# Reshaping a minibinder for a RelE/ParE family toxin

A lysine stands where a strand gives way to a helix on the target, a type II toxin-antitoxin system RelE/ParE family toxin from Methanomicrobiales. It offers a binder both a positive charge and a long hydrocarbon stem.

Target sequence: MTFRLMVDKRALGFLNSLEAKDQRIIKEKLKILQENPYPGSDGDKEKLHTNKKRESYRLHVARSFTVIYNINPDDNLVFITHIMSIEKAHRRYGRI

Starting minibinder, 81 residues: QNRIKNLAVVIGKSPEELLKFIKENKEEYKKILGEMGKEYLSFVIGFYELTKEQTDEFIKKIAEIVGIDEEYLKKLVKLIQ

In silico complex, binder last:
Amino acid sequence: MTFRLMVDKRALGFLNSLEAKDQRIIKEKLKILQENPYPGSDGDKEKLHTNKKRESYRLHVARSFTVIYNINPDDNLVFITHIMSIEKAHRRYGRI
Amino acid sequence: QNRIKNLAVVIGKSPEELLKFIKENKEEYKKILGEMGKEYLSFVIGFYELTKEQTDEFIKKIAEIVGIDEEYLKKLVKLIQ
């Protein structure tokens, strides 16, 4: 089972602003979402609790970045809405 | 289609799957390549880990599909490298 990834333009812009090493690390981690975007035993993905009806998830990357995404299971799509530093993610979504 | 306005897209695990999607969405991808082509190509090249030769083949195919000048895409790739 594989998922297609769609990346928000602003998230793509942030990714491209990073050093090449960080870009590679994030891109490698995004491949995990193509295989299985749902949280499991690995502990790097978790469901976010929001006031909205839409389910949001986060993927932790190298203790430095957080990827925020939604899943459309009917179309096997993962929508990457944000990529940000872990510091900013803590302010916006709380700890982890 | 409305979501493409704000998204750059990587589809499937292979460049071939991506090319099929681009072919089905030519106008959207012509816009993406014109507005943020460097960012898009940088992401795709790194995501699929394309070699220089594979990159040259990939952008040639995109140019043919979308109707964009191959030399324009080559210039964008040079800015990445």
């Amino acid at each position: 089972m594989t998922f297609r990834l769609m990346v928000d333009k602003r998230a793509l812009g942030f990714l491209n602003s990073l050093e090449a090493k960080d870009q590679r690390i994030i891109k490698e981690k995004l491949k995990i979402l193509q295989e299985n975007p749902y949280p499991g035993s690995d502990g790097d993905k978790e469901k976010l609790h929001t006031n909205k009806k839409r389910e949001s998830y986060r993927l932790h990357v190298a203790r430095s970045f957080t990827v925020i995404y939604n899943i459309n299971p009917d179309d096997n799509l993962v929508f990457i809405t944000h990529i940000m530093s872990i510091e900013k993610a803590h302010r916006r979504y709380g700890r982890i | 289609q409305n979501r493409i306005k704000n998204l750059a897209v990587v589809i499937g695990k292979s460049p071939e799957e991506l090319l099929k999607f681009i072919k089905e969405n030519k106008e959207e991808y012509k816009k993406i390549l014109g507005e943020m082509g460097k960012e898009y190509l940088s992401f795709v090249i790194g995501f699929y880990e394309l070699t220089k030769e594979q990159t040259d083949e990939f952008i040639k195919k995109i140019a043919e599909i979308v109707g964009i000048d191959e030399e324009y895409l080559k210039k964008l790739v040079k800015l990445i490298q």

All structures and binding changes here are computed rather than measured, and reflect how a model judges each variant's interface. Residues belong to the binder unless identified as the target's.

## The helical face and the neighboring strand

The first variant combines E35D and F43E. E35 forms a salt bridge with that lysine, target K9, while F43 nestles among target V7, L12, L15, K27 and L30. Predicted binding comes out far weaker than for the starting design. No reliable pose emerges, plausibly because a carboxylate is costly to bury among hydrocarbons, though E35D may contribute.

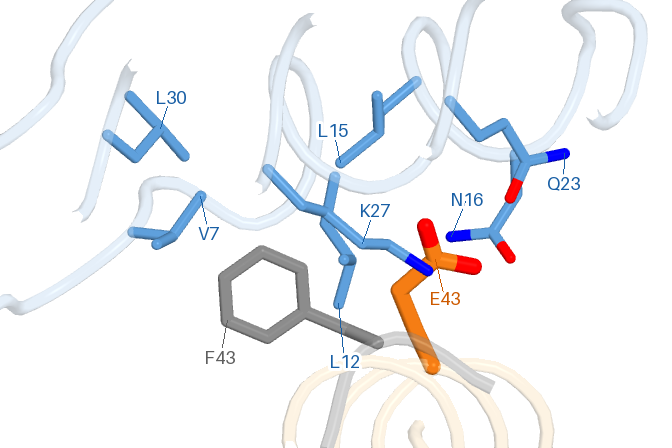
F43E laid onto the earlier pose near target V7, L12, L15, K27 and L30, with the old side chain gray, the new one orange and target residues blue. Only one of the repeated predictions is pictured each time, with dashes for its possible hydrogen bonds; some don't hold up in repeat predictions, and the text doesn't count them.

M36N and F47A replace a methionine lying against target K9 and L12 and a ring touching target L5, K31 and Q34. Where both are made, modelled affinity falls steeply. The binder's placement becomes uncertain, perhaps because two nonpolar contacts are weakened at once.

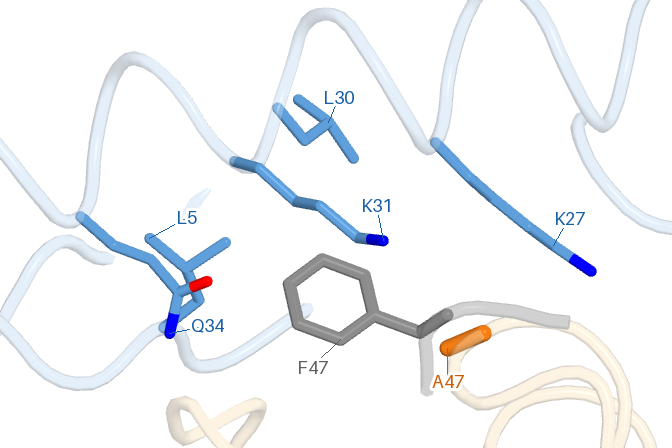
F47A beside target L5, K31 and Q34.

Next come L7I and I11P. L7 rests on target M6, V7, D8 and F79, and I11 on target R4. The prediction is a probable wash, so neither is kept. I7 retains all those partners but D8, P11 makes a backbone hydrogen bond to target Q34, and I4 reaches target M6, so gains may offset losses.

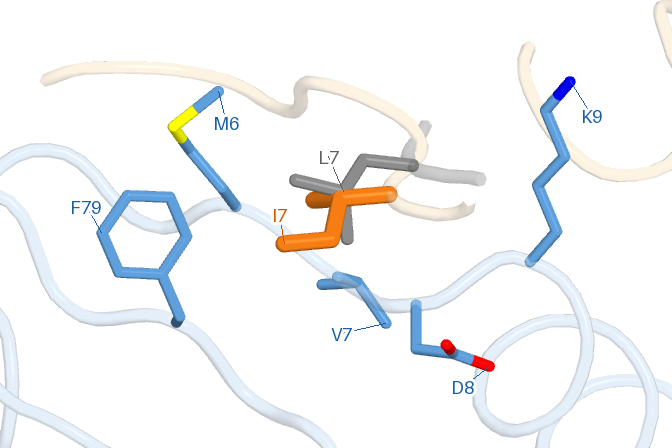
L7I near target M6, V7, D8 and F79.

L7F enlarges the same leucine, while E49F replaces a glutamate that pairs with target K31 but sits near the like-charged target E28. What the pair does, basically, is leave predicted binding as it was. F7 keeps the leucine's partners, N2 meets target F79, and F49 leans on target E28. Removing a repulsion may compensate for the lost salt bridge.

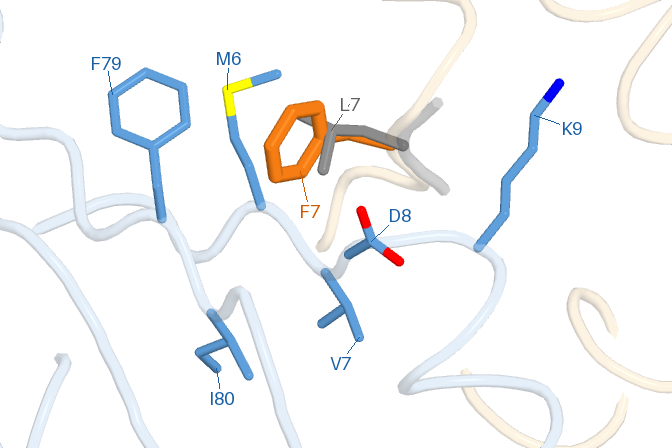
L7F near target M6, V7, D8 and F79.

F43V and F47T shorten both rings facing the target's helices, near its L30 and K31. By prediction, the binder may well bind far less avidly. The model finds no dependable arrangement, suggesting that these short, branched side chains cannot fill the space.

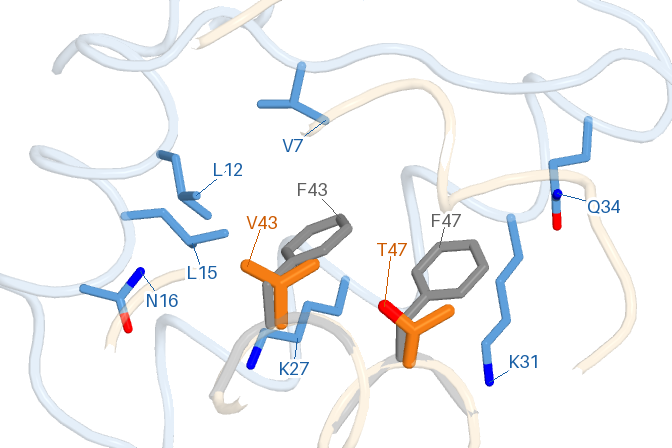
F43V and F47T laid onto the earlier pose, among target L12, L15, K27, K31 and Q34.

A8M lengthens a residue whose backbone hydrogen-bonds to that of target V7. The computed verdict is an equivalent binder. M8 now covers target M6, V7, D8 and F79, while L7 moves off to pair with the backbone of target K9. One hydrophobic residue seems simply to stand in for another.

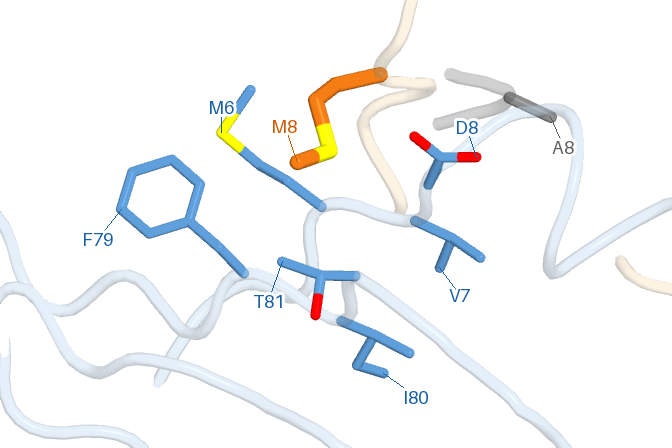
A8M, with the old binder laid onto the new pose, near target M6, V7, D8 and F79.

L7R and F43K put positive charges at the contacts around target M6 and target L12, respectively. Predicted binding comes out far weaker than for the start, still the best design so far. No trustworthy pose results. Both patches are largely nonpolar, and target K27 may also repel the new lysine.

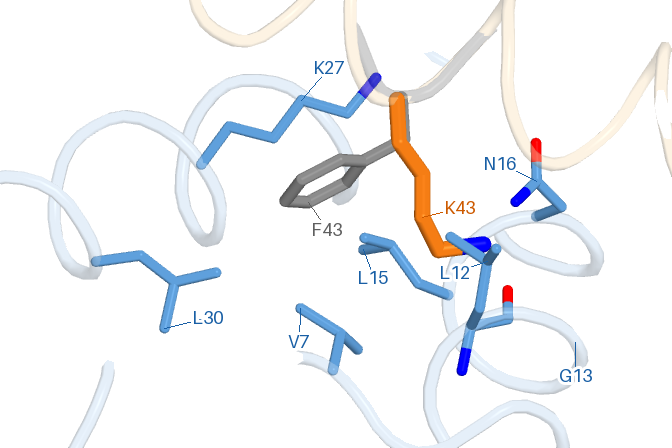
F43K laid onto the earlier pose, near target V7, L12, L15, K27 and L30.

F47A now appears alone, removing the ring from target L5, K31 and Q34. Where it is made, expected affinity drops plainly. The pose is again uncertain, but side-chain bulk here appears to matter. The larger loss with M36N included suggests that M36 contributes too.

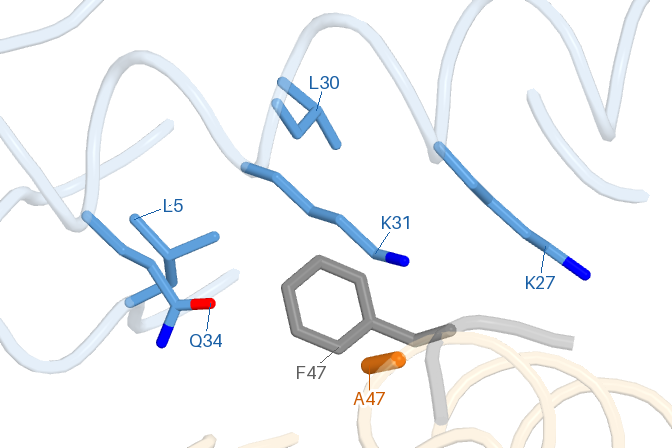
F47A beside target L5, K27, L30, K31 and Q34.

N6Y changes a residue that only grazes target K9, and G12K one with a backbone hydrogen bond to target Q34. The forecast is a probable wash, leaving the starting design in place. The pose shifts: Y6 takes over the patch around target M6 and F79, K5 and L7 make backbone pairings, and K12 has no lasting contact. This segment can apparently slide along the target at little cost.

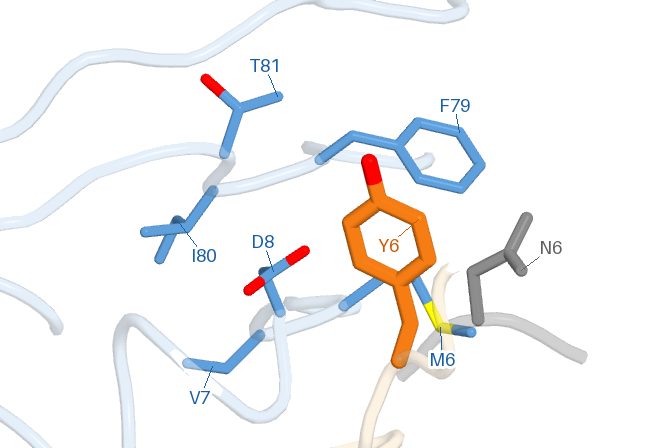
N6Y, with the old binder laid onto the new pose, near target M6, V7, D8 and F79.

## The hydrophobic center and the loop after the strand

F43L changes the ring among target V7, L12, L15, K27 and L30, and K75E reverses a charge with no stable target contact. In the model, the binder may well bind far more avidly, and this becomes the best design so far. L43 touches target L12 and K27, while E75 stays out of contact. L7 trades its packing on target M6, V7 and D8 for a backbone bond with target K9, V9 meets target K9, and I11 meets target L5. Leucine may preserve nonpolar bulk while letting the strand settle differently, but neither mutation can be credited alone.

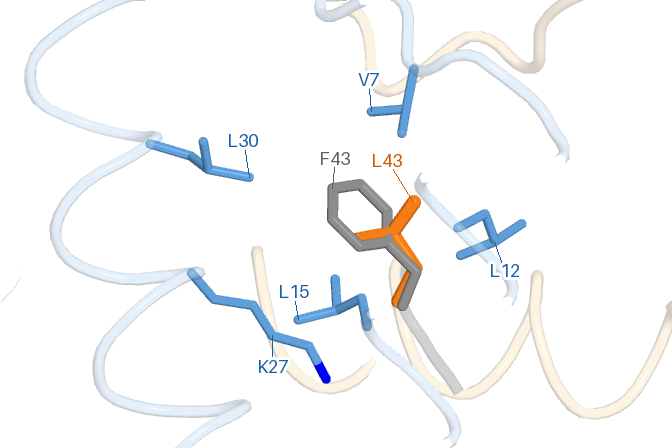
F43L among target V7, L12, L15, K27 and L30.

On that background, K13P alters a loop residue lying along target T2, F3 and R4. The predicted verdict is an improved binder, and the mutation is kept. P13 touches only target T2, A8 gains target V7, and binder E28 forms a salt bridge with target K9. G12 loses a backbone bond with target L5, and E17 its salt bridge with target R4. Proline may help by stiffening the loop.

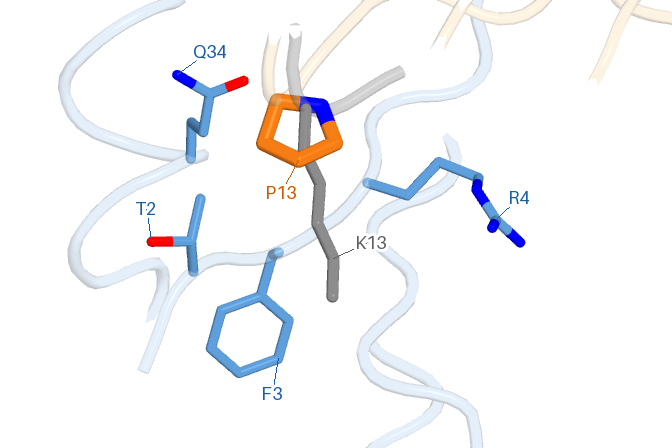
K13P beside target T2, F3 and R4.

P13H replaces that proline on target T2, and E39W a glutamate resting on target L12 and N16. What they do is sharply reduce predicted binding. Without a credible pose, a looser loop and an oversized tryptophan both remain possible causes.

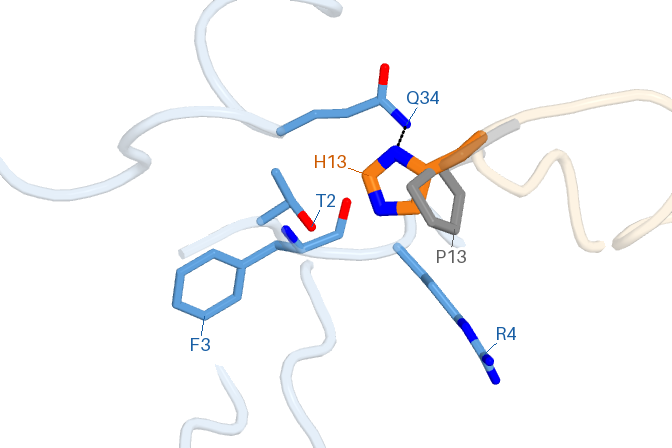
P13H beside target T2, F3 and R4.

## The rim around target K9 and N16

I32L reshapes a contact with target K9, while E39D shortens the side chain on target L12 and N16. Computed binding comes out far weaker than for the best design so far. L32 barely reaches the lysine, and A8, V9 and V10 lose packing, although D39 keeps its partners and both it and S42 gain hydrogen bonds to target N16. Added polar bonds apparently cannot repay the poorer fit.

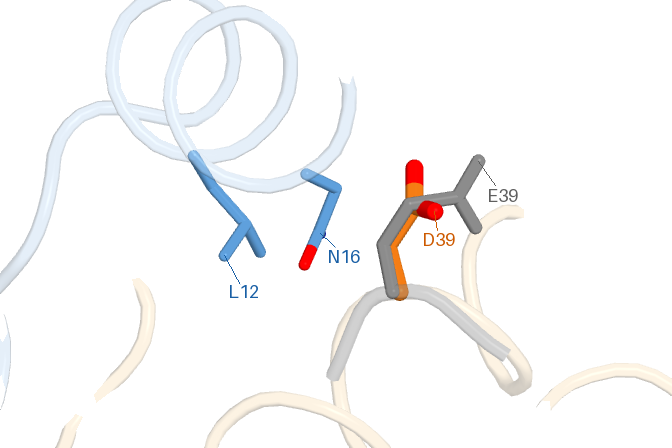
E39D beside target L12 and N16.

M36D changes the methionine on target K9 and L12, and S42I a serine hydrogen-bonded to target K27. Where both are made, predicted affinity plunges. D36 gains a salt bridge with target K9 but leaves target L12, I42 merely brushes target N16, and several strand contacts disappear. The new charge pair probably cannot replace the lost packing and hydrogen bonds.

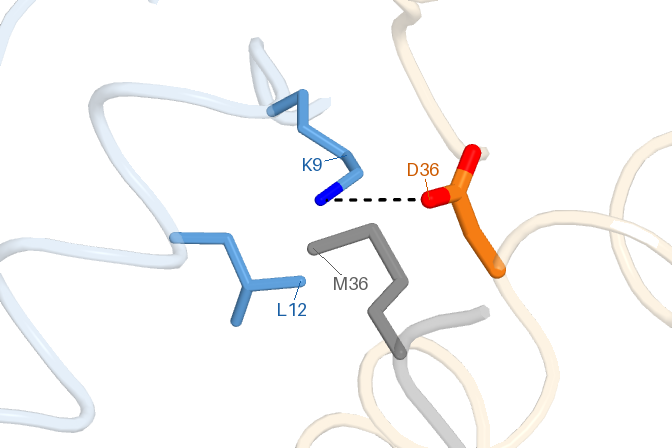
M36D beside target K9 and L12.

N6D alters a residue with a backbone hydrogen bond to target K9, and V10A trims one touching target R4 and M6. The model indicates a probable improvement, and both are carried forward. D6 keeps its bond, and A10 retains only target M6. The contacts do not explain the gain, though a negative charge near the lysine could help.

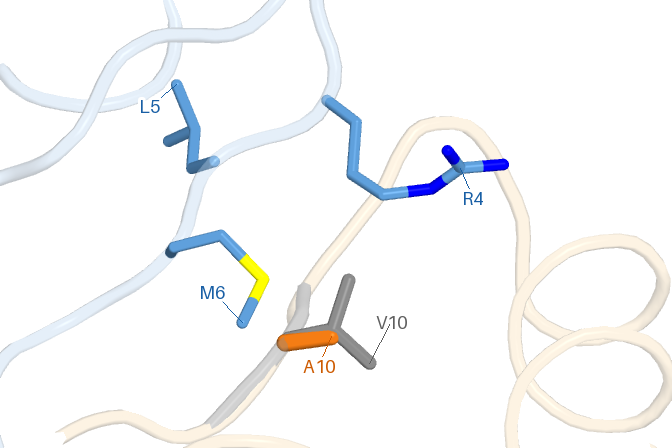
V10A beside target R4, L5 and M6.

E28W and K38S replace the binder's salt-bridge partner for target K9 and a hydrogen-bond partner for target N16. Their effect is to cut expected binding severely. Neither new residue holds a steady contact, and A8 and V9 lose earlier packing, suggesting that at least one of these polar links supports the interface.

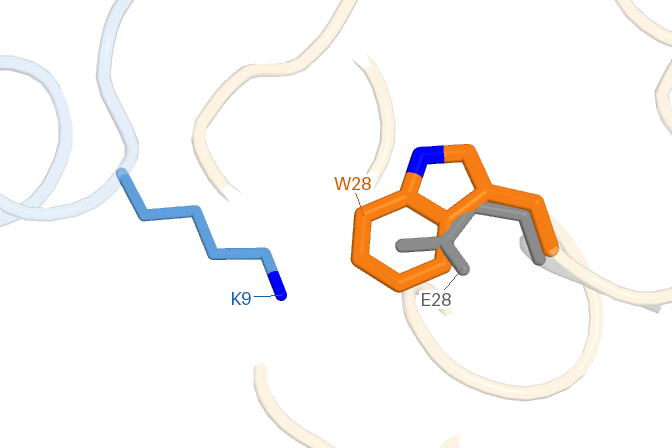
Binder E28W near target K9.

## The region around target Q34

G12L adds a side chain where glycine skims target R4 and Q34, while F47M replaces the ring on target L5, L30, K31 and Q34. By prediction, the binder may well bind more avidly, and both mutations stay. Binder L12 lies against target R4, and M47 against target K27, L30 and K31. Methionine plausibly supplies the nonpolar reach that alanine and threonine lack, though the gain could come from either mutation.

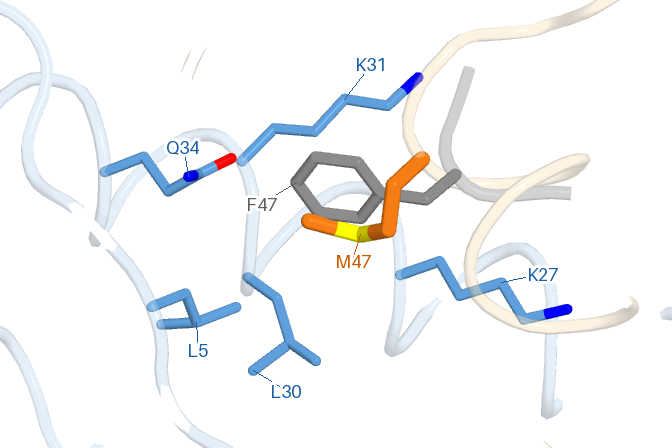
F47M among target L5, K27, L30, K31 and Q34.

## The whole interface

The best design overall carries N6D, V10A, G12L, K13P, F43L, F47M and K75E. Its interface is modelled with confidence, and it is predicted to bind far better than the start.

Final sequence: QNRIKDLAVAILPSPEELLKFIKENKEEYKKILGEMGKEYLSLVIGMYELTKEQTDEFIKKIAEIVGIDEEYLKELVKLIQ

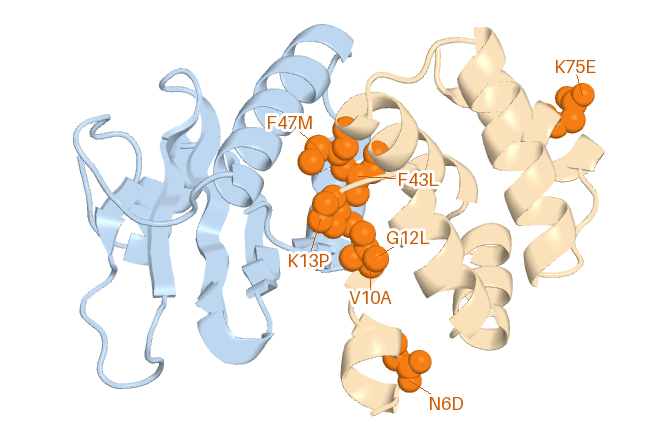
The final complex, with the target pale blue, the binder pale orange and side chains that differ from the start as orange spheres.

The predictions favor a strand whose backbone pairs with target L5, V7 and K9, here through binder positions 11, 9 and 7. This segment accepts several side chains, and the preferred combination has aspartate at 6, alanine at 10, leucine at 12 and proline at 13.

Against the target's helices, they favor substantial hydrophobic residues at 43 and 47, where leucine and methionine serve without aromatic rings. Target K9 is best met by nonpolar V9, I32 and M36 together with binder E28. K38 and E39 attend to target N16, and S42 hydrogen-bonds to target K27.

The predictions argue against charge at 43, short side chains at 43 or 47, polar replacements at 36, and stripping the rim of its polar links. Most of these warnings rest on paired mutations, and only the cost of alanine at 47 is seen in isolation.